The target was a cyclophilin-like domain-containing protein from Oscillibacter, or possibly one domain of it: MANTTVLVKFPGQALCYMKVPTDRIEEIYESIAGLQSTEVDIFSLYRGFYYIPMDKNRGRKKLPANMTAYLVDSAGEMGVVDITGVFVICKLPKGLLHPMADMTPEDTEQVIKLLQN

The starting design was a 66-residue minibinder: IFVEEEARRHAEQYGGVLELLRRPSEREVVFLATYPDPDTGELRRYRIDVRLSPDEVPLAIRIVRL

Computed backbone of the complex, before any changes:
């Protein structure tokens, strides 16, 4: 069974590491949340890195504010995005449909710099 | 399309098949991915909607389990 280290951002907290029992990005929602889901939305953070909002009921339920950043929004366009609730950041160094790789401390530093823009 | 070739290799690596369903625009592509469930052997089907940058880099992906 493959395991992959990803980053998780909780509202009001620093980025932290989580080991998930998959290397397939399309399984990440079920692997972390444990919920059956027919849909998952995945957004580019920058080349090789993606972020995934973890709560499917974002528009229906008020979630804690997490952060605001200049990112790819739900329409697939760059813009100011207000992220609420928990989100995950994962690394796909060979492209979207290849296995995920472990996040390293160096990757985390790059992610922090990007999110501060 | 480079994105299509990458997607097809991934599907084949996991024992699956990728089909291009449609390309609604220069920046939107929709695939159907089919592969066996590793636990049950039943075929799983996904619709994968991709929005691309002008350089054909995936920006937003929606995966729908059918």
């Amino acid at each position: 069974m493959a395991n992959t280290t990803v980053l998780v951002k909780f509202p009001g907290q620093a980025l932290c590491y989580m080991k998930v029992p998959t290397d397939r990005i399309e399984e990440i929602y079920e692997s972390i949340a444990g919920l059956q889901s027919t849909e998952v939305d995945i957004f580019s953070l920058y080349r090789g890195f993606y972020y995934i909002p973890m709560d499917k009921n974002r528009g229906r339920k008020k979630l804690p504010a997490n952060m605001t950043a200049y990112l790819v929004d739900s329409a697939g366009e760059m813009g100011v995005v207000d992220i609420t609730g928990v989100f995950v950041i994962c690394k796909l160094p060979k492209g979207l449909l290849h296995p995920m790789a472990d996040m390293t401390p160096e990757d985390t530093e790059q992610v922090i710099k990007l999110l501060q823009n | 399309i480079f994105v299509e070739e990458e997607a097809r290799r991934h599907a084949e690596q996991y024992g699956g098949v990728l089909e291009l369903l449609r390309r609604p625009s220069e920046r939107e592509v929709v695939f159907l991915a089919t592969y066996p469930d590793p636990d049950t052997g039943e075929l799983r089907r996904y619709r994968i909607d991709v929005r691309l940058s002008p350089d054909e880099v995936p920006l937003a992906i929606r995966i729908v389990r059918l």

The site centred on a target strand running from Glu39 to Ser44. The binder's fourth strand paired with it through backbone hydrogen bonds, placing side chains near the target's acidic Glu39 and Asp41 and its hydrophobic Val40, Ile42 and Phe43. The binder's helix lay against a target loop containing Leu96, Leu97 and His98, while its second strand reached target Arg24.

All structures and effects on binding described here were computed, and none was measured in an experiment. Each variant was made from the best design so far, called the parent, and compared with it.

## Variant 1: Y35H+R51Y

In the starting design, binder Tyr35 rested against target Arg24 from the second strand. Binder Arg51, on the third strand, touched target Gly76 and formed a salt bridge with Glu77. Changing them to histidine and tyrosine was predicted to be deleterious.

The variant could not be placed reliably on the target, so its contacts were unknown. Losing the charge that paired with Glu77 may have mattered, as may the smaller ring at position 35.

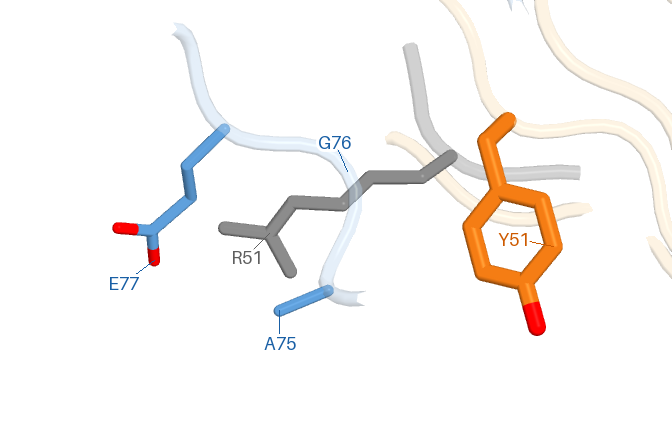
R51Y laid onto the parent's pose, with the old side chain in gray, the new one in orange, and target Ala75, Gly76 and Glu77 in blue. Only one of the repeated predictions is pictured each time, with dashes for its possible hydrogen bonds; the text goes by what most predictions agree on, which may be fewer bonds.

## Variant 2: H10Q+R62Y

The binder's helical His10 lay against target Leu97 and His98 and hydrogen-bonded to the Leu97 backbone. Its Arg62, on the pairing strand, formed salt bridges with target Glu39 and Asp41. With glutamine and tyrosine in their places, the variant was expected to be a weaker binder.

No dependable model of the complex emerged. Tyrosine cannot offer the acidic residues a positive charge, which was a plausible cost, though inseparable from that of replacing the histidine.

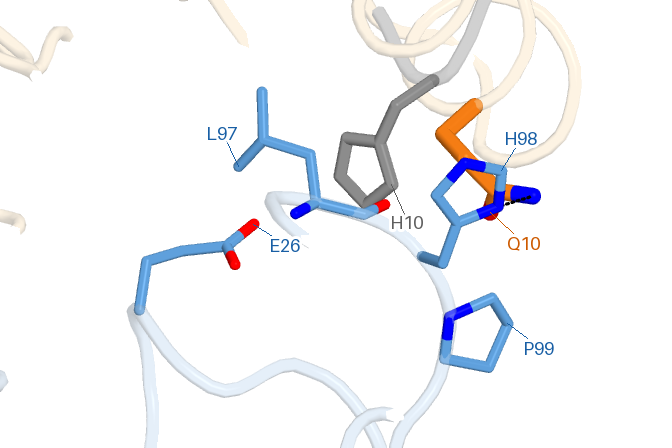
H10Q with target Glu26, Leu97, His98 and Pro99.

## Variant 3: Q13A+Y35W

Binder Gln13, which only grazed target Pro99 from the helix, became alanine, and binder Tyr35, against target Arg24, became tryptophan. The pair was predicted to be neutral and was not kept.

Ala13 had no lasting contact, while Trp35 still leaned on Arg24, suggesting that one large aromatic ring could stand in for another. Elsewhere, gains and losses may have balanced: binder Tyr14 reached target His98, for example, while binder Arg65 lost its salt bridge to target Glu30.

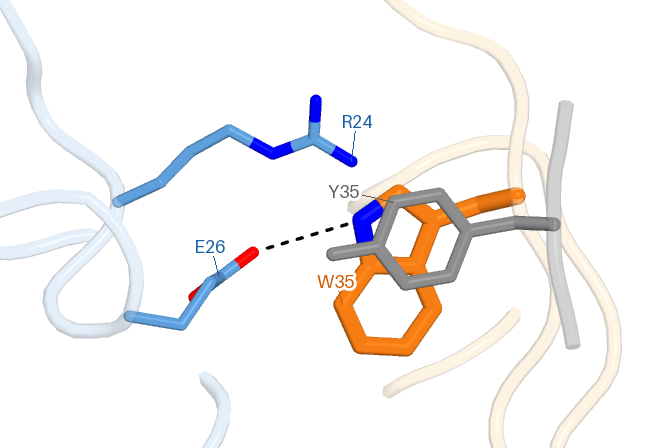
Y35W beside target Arg24 and Glu26.

## Variant 4: R62Y+R65H

Both mutations replaced arginines on the binder's pairing strand. Arg62 had paired with target Glu39 and Asp41. Arg65 had paired with target Glu30 and also met Thr38 through packing and a backbone hydrogen bond. This combination was expected to hurt binding.

Its position on the target was uncertain. A reasonable inference is that the strand, stripped of these positive charges, was a poorer match for an acidic surface.

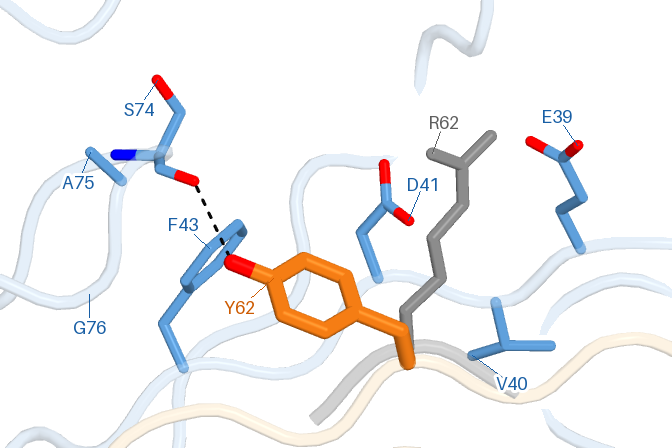
R62Y with nearby target residues, including Glu39, Asp41 and Phe43.

## Variant 5: R62D+V64E

Here binder Arg62, the partner of target Glu39 and Asp41, became aspartate, and binder Val64, which sat against Glu39, became glutamate. A weaker binder was the expected result.

Again the prediction settled on no trustworthy arrangement. Charge repulsion was the likely problem, since the original strand pairing would have put the new carboxylates beside the target's own.

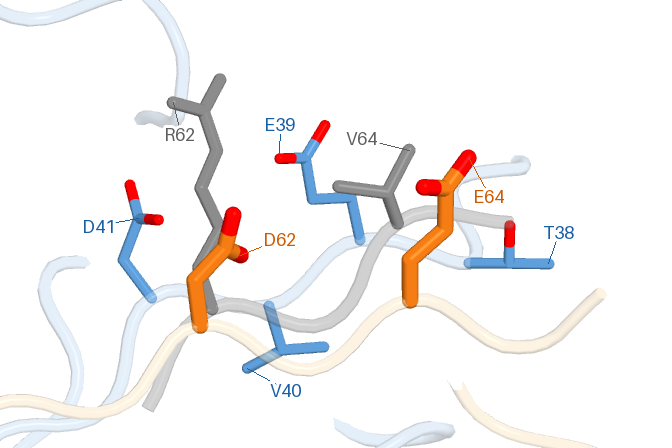
R62D+V64E alongside target Thr38, Glu39, Val40 and Asp41.

## Variant 6: Q13E+V50M

Neither binder residue had been much involved: Gln13 brushed target Pro99, and Val50, on the third strand, had no consistent contact. Substituting glutamate and methionine was predicted to be beneficial, and this variant became the parent.

Glu13 now lay against target His98 and hydrogen-bonded to it, while Met50 just reached target Leu96. Binder Tyr46 also settled against target Glu26. A carboxylate is a good hydrogen-bond partner for histidine, making Glu13 an appealing explanation, but neither mutation was tried alone.

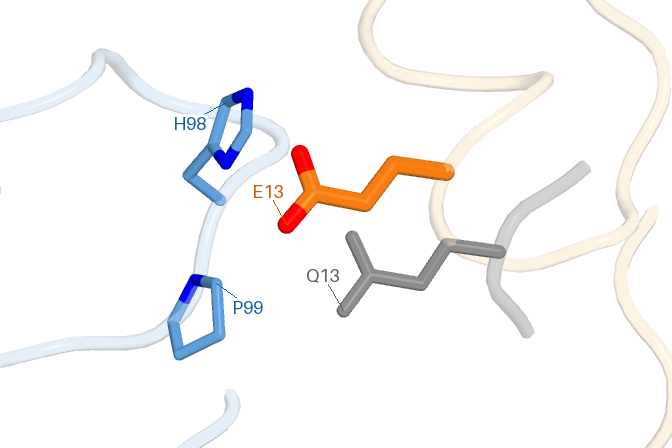
Q13E next to target His98 and Pro99.

## Variant 7: F31L+M50V+R65I

Binder Phe31, on the second strand and without a stable target contact, became leucine. Met50, lightly touching target Leu96, returned to valine. Arg65, which in this parent met target Thr38 through packing and a backbone hydrogen bond, became isoleucine. The variant was expected to be a stronger binder, and all three mutations were carried forward.

Ile65 preserved the Thr38 interactions and added packing against target Glu26, while Leu31 and Val50 each skimmed Leu96. Binder His10 gained contacts with target Lys94, Gly95 and the His98 backbone, although binder Arg51 lost its salt bridge to target Glu77. A compact, branched side chain may have suited the strand's end better than flexible arginine, but the gain belonged to the set.

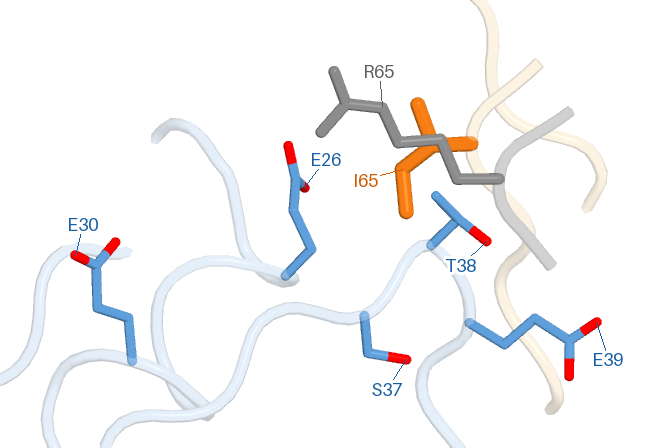
R65I among target residues including Glu26, Glu30 and Thr38.

## Variant 8: H10F+V64R

Binder His10 now nestled against target Lys94 and Gly95 and hydrogen-bonded to the backbone at Gly95 and His98. Binder Val64 still touched target Glu39. Introducing phenylalanine and arginine was predicted to be deleterious.

Arg64 kept the Glu39 contact and even added a salt bridge to it, while Phe10 rested on target Leu97. Phenylalanine's ring cannot make histidine's hydrogen bonds, and the altered fit at the loop may have outweighed the new charge pair.

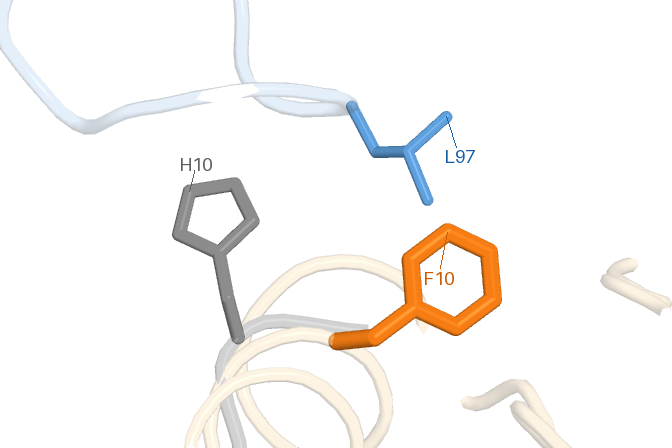
H10F near target Leu97, with the parent laid onto the variant's pose.

## Variant 9: A60I+R62F

On the binder's pairing strand, Ala60 sat against target Phe43, and Arg62 formed a salt bridge with target Asp41. With isoleucine and phenylalanine there, the design was expected to be a much weaker binder.

The model was too uncertain to show new contacts. Isoleucine may have crowded Phe43, adding a steric cost to the loss of the charge at position 62.

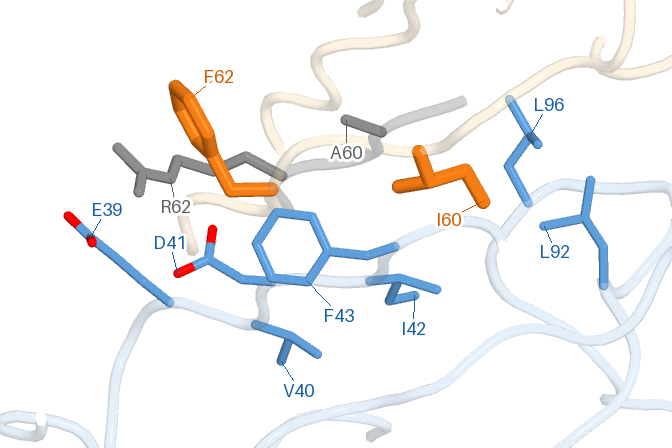
A60I+R62F laid onto the parent's pose, with target residues including Glu39, Asp41 and Phe43.

## Variant 10: Y35L+R62L

Leucine replaced both binder Tyr35, which in this parent touched target Leu97 and His98, and binder Arg62, the partner of target Asp41. The change was expected to hurt.

Leu35 retained only the Leu97 contact. Leu62 lay against target Glu39, but the salt bridge was gone, and binder His10 also lost contacts with the target loop. Nonpolar packing at position 62 seemed a poor substitute for charge pairing, though the smaller residue at 35 could have contributed.

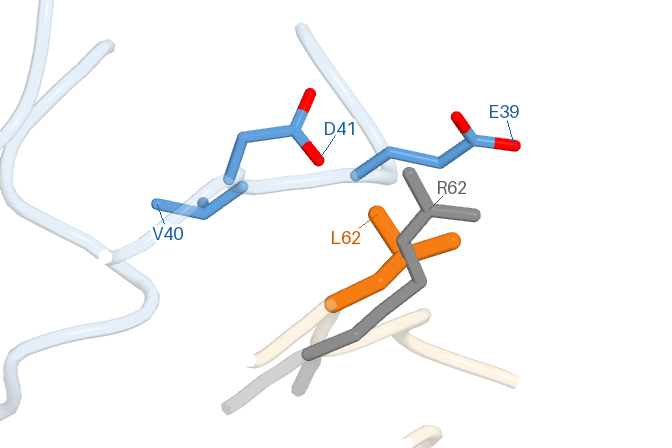
R62L opposite target Glu39, Val40 and Asp41.

## Variant 11: P54V+I61L+R62V

Binder Pro54 sat in a loop with no persistent target contact. On the pairing strand, Ile61 shared a backbone hydrogen bond with target Ile42, and Arg62 paired with target Asp41. Changing them to valine, leucine and valine was predicted to be strongly deleterious.

No reliable binding geometry was found. Beyond removing the charge, the mutations may have loosened the loop and the strand, since proline restricts the backbone and isoleucine favors strands more than leucine does.

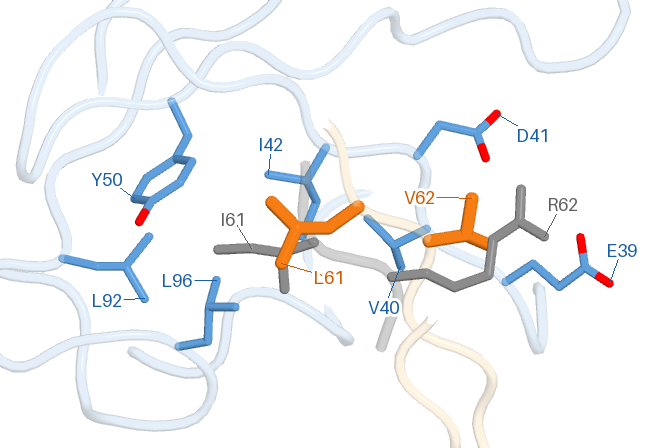
I61L+R62V with target residues including Asp41, Ile42, Tyr50 and Leu96.

## Variant 12: Y14F+L59T

The binder's helical Tyr14, against target Pro99, became phenylalanine. Its Leu59, which touched target Ser74 and shared a backbone hydrogen bond with Ser44, became threonine. Predicted binding was essentially unchanged, and the parent stayed.

Phe14 lay against target Leu97 and His98. Thr59 gave up the Ser74 contact but kept the backbone bond, so preserving the strand pairing may have been enough there. Binder His10 lost loop contacts, perhaps offset by binder Phe2 and Glu6 reaching target Leu96.

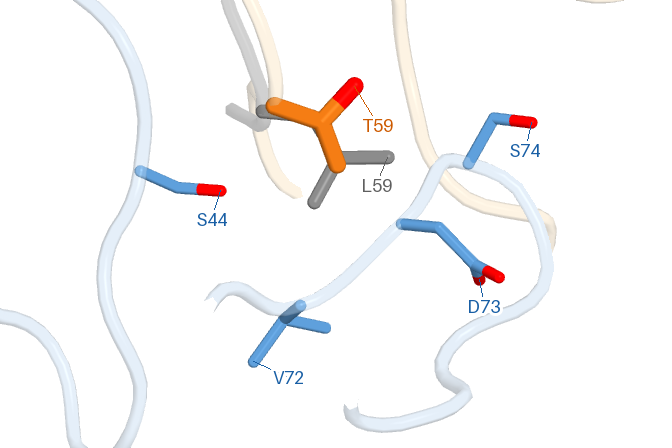
L59T with target Ser44, Val72, Asp73 and Ser74.

## Variant 13: Y35R+I65R

Arginine replaced binder Tyr35, against target Leu97 and His98, and binder Ile65, against target Glu26 and Thr38. This variant was expected to be a weaker binder.

The binder shifted on the target. Arg35 formed a salt bridge with Glu26 but also came close to the target's positively charged Arg24. Arg65 held on to Thr38 without packing on Glu26. Repulsion, lost packing or both could have been responsible.

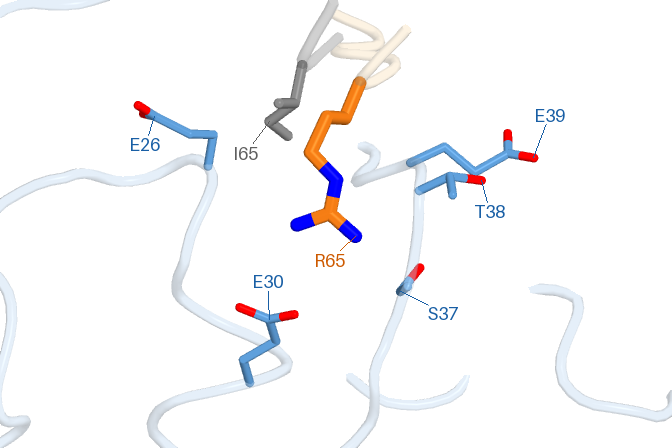
I65R near target residues including Glu26, Glu30 and Thr38.

## Variant 14: H10F+R47I

Binder His10, which engaged target Lys94, Gly95 and the His98 backbone, became phenylalanine. Binder Arg47, on the third strand and making no regular target contact, became isoleucine. Together they were predicted to be deleterious.

Phe10 again rested on target Leu97, and Ile47 remained uninvolved. Salt bridges from binder Asp39 to target Arg24 and from binder Arg44 to target Glu26 disappeared. Position 10 was the likelier cause, although an indirect effect of Ile47 could not be excluded.

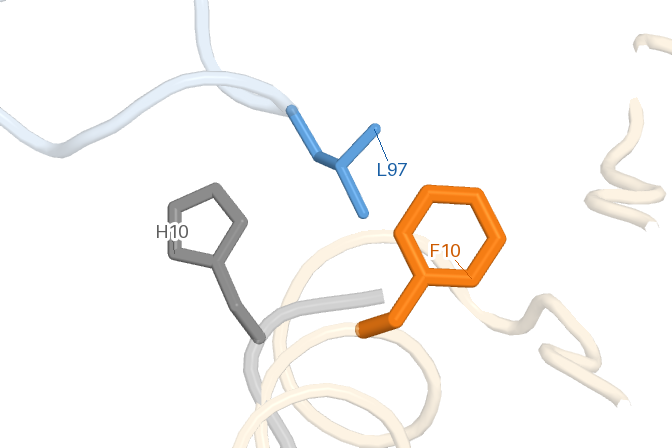
H10F and target Leu97, with the parent superimposed on the variant's pose.

## Variant 15: H10F+I65R

This variant combined phenylalanine in place of binder His10, at the target's Lys94 to His98 segment, with arginine in place of binder Ile65, beside target Glu26 and Thr38. The pairing was expected to hurt binding.

The binder moved, leaving Phe10 in only glancing contact with target Leu97 and His98, and Arg65 with just its backbone bond to Thr38. Binder Asp37 and Asp39 lost their salt bridges to target Arg24. Altering the helix and the strand's end together may have disturbed how the whole binder sat.

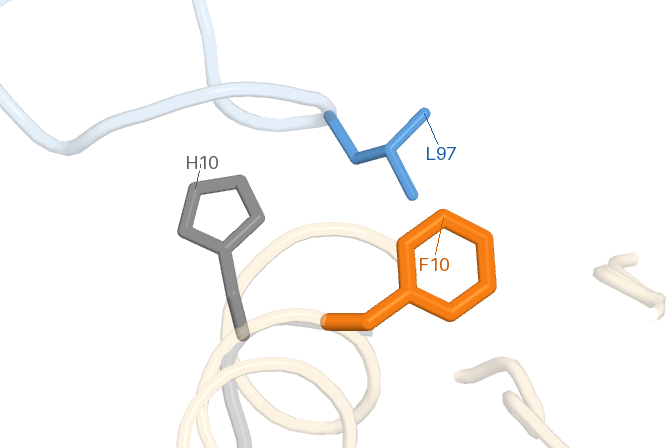
H10F beside target Leu97, with the parent overlaid on this variant's pose.

## Variant 16: I1S+S53D

Binder Ile1, at the amino terminus, became serine, and binder Ser53, in the loop before the pairing strand, became aspartate. Neither had maintained contact with the target. The mutations were expected to help, and both were kept.

The new residues made no steady contact either. Along the binder's helix, Phe2 and Glu6 gained packing against target Leu96 and Arg9 hydrogen-bonded to the target's Lys94 backbone, while His10 lost loop contacts. Variant 12 had shown a similar rearrangement with no predicted benefit, so the contacts did not explain this gain.

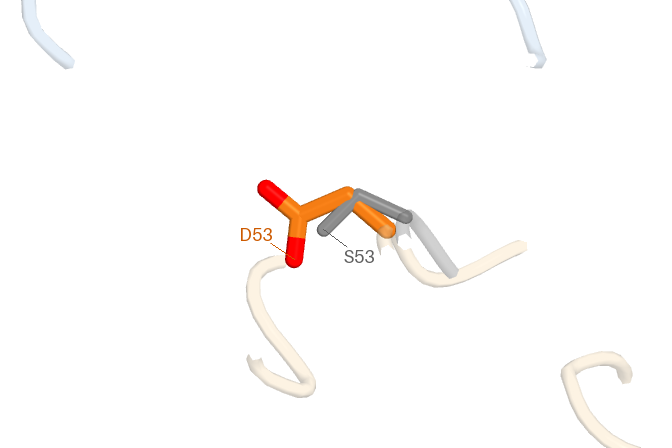
S53D, with no target residue close enough to be drawn.

## The resulting design

Variant 16 was the best design overall: SFVEEEARRHAEEYGGVLELLRRPSEREVVLLATYPDPDTGELRRYRIDVRLDPDEVPLAIRIVIL

It differed from the start by I1S+Q13E+F31L+S53D+R65I, had a confidently modelled interface, and was expected to be a much stronger binder than the starting design.

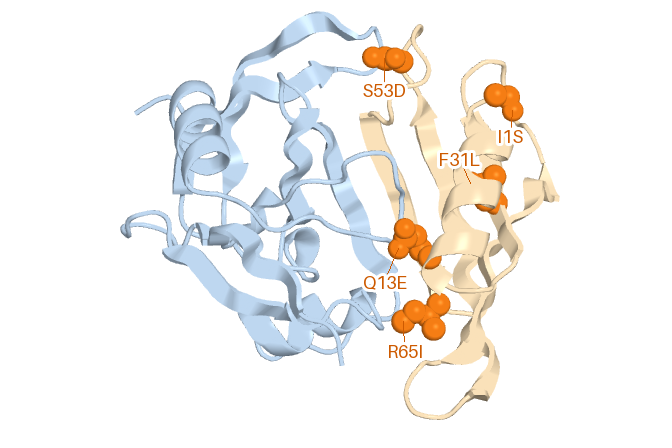
The whole final complex, with the target in pale blue, the binder in pale orange and the side chains that differ from the start as orange spheres.

## What the target wanted

Because mutations always came in groups, the preferences at single positions remained inferences. The predictions favored a binder strand paired with target Thr38 to Ser44 through the backbones of positions 59, 61, 63 and 65. Isoleucines at 61, 63 and 65 supplied hydrophobic packing, position 59 tolerated threonine, and a small alanine at 60 fitted against target Phe43. The most consistent preference was for arginine at 62, facing target Asp41: every variant that replaced it was predicted to be weaker.

Around that strand, the favored design covered target Leu96 and Leu97 with its hydrophobic Phe2, Tyr46, Ile48 and Val50. It also matched charges, with binder Asp37 and Asp39 at target Arg24 and binder Arg44 at target Glu26. A large aromatic residue was preferred at binder position 35. Histidine fared better than glutamine or phenylalanine at position 10, even though it was not among the final contacts.

The predictions argued against acidic residues facing target Glu39 and Asp41, uncharged replacements for binder Arg62, and a return to arginine at 65. Less certainly, they also disfavored extra bulk at binder position 60 and a positive charge at 35, next to target Arg24.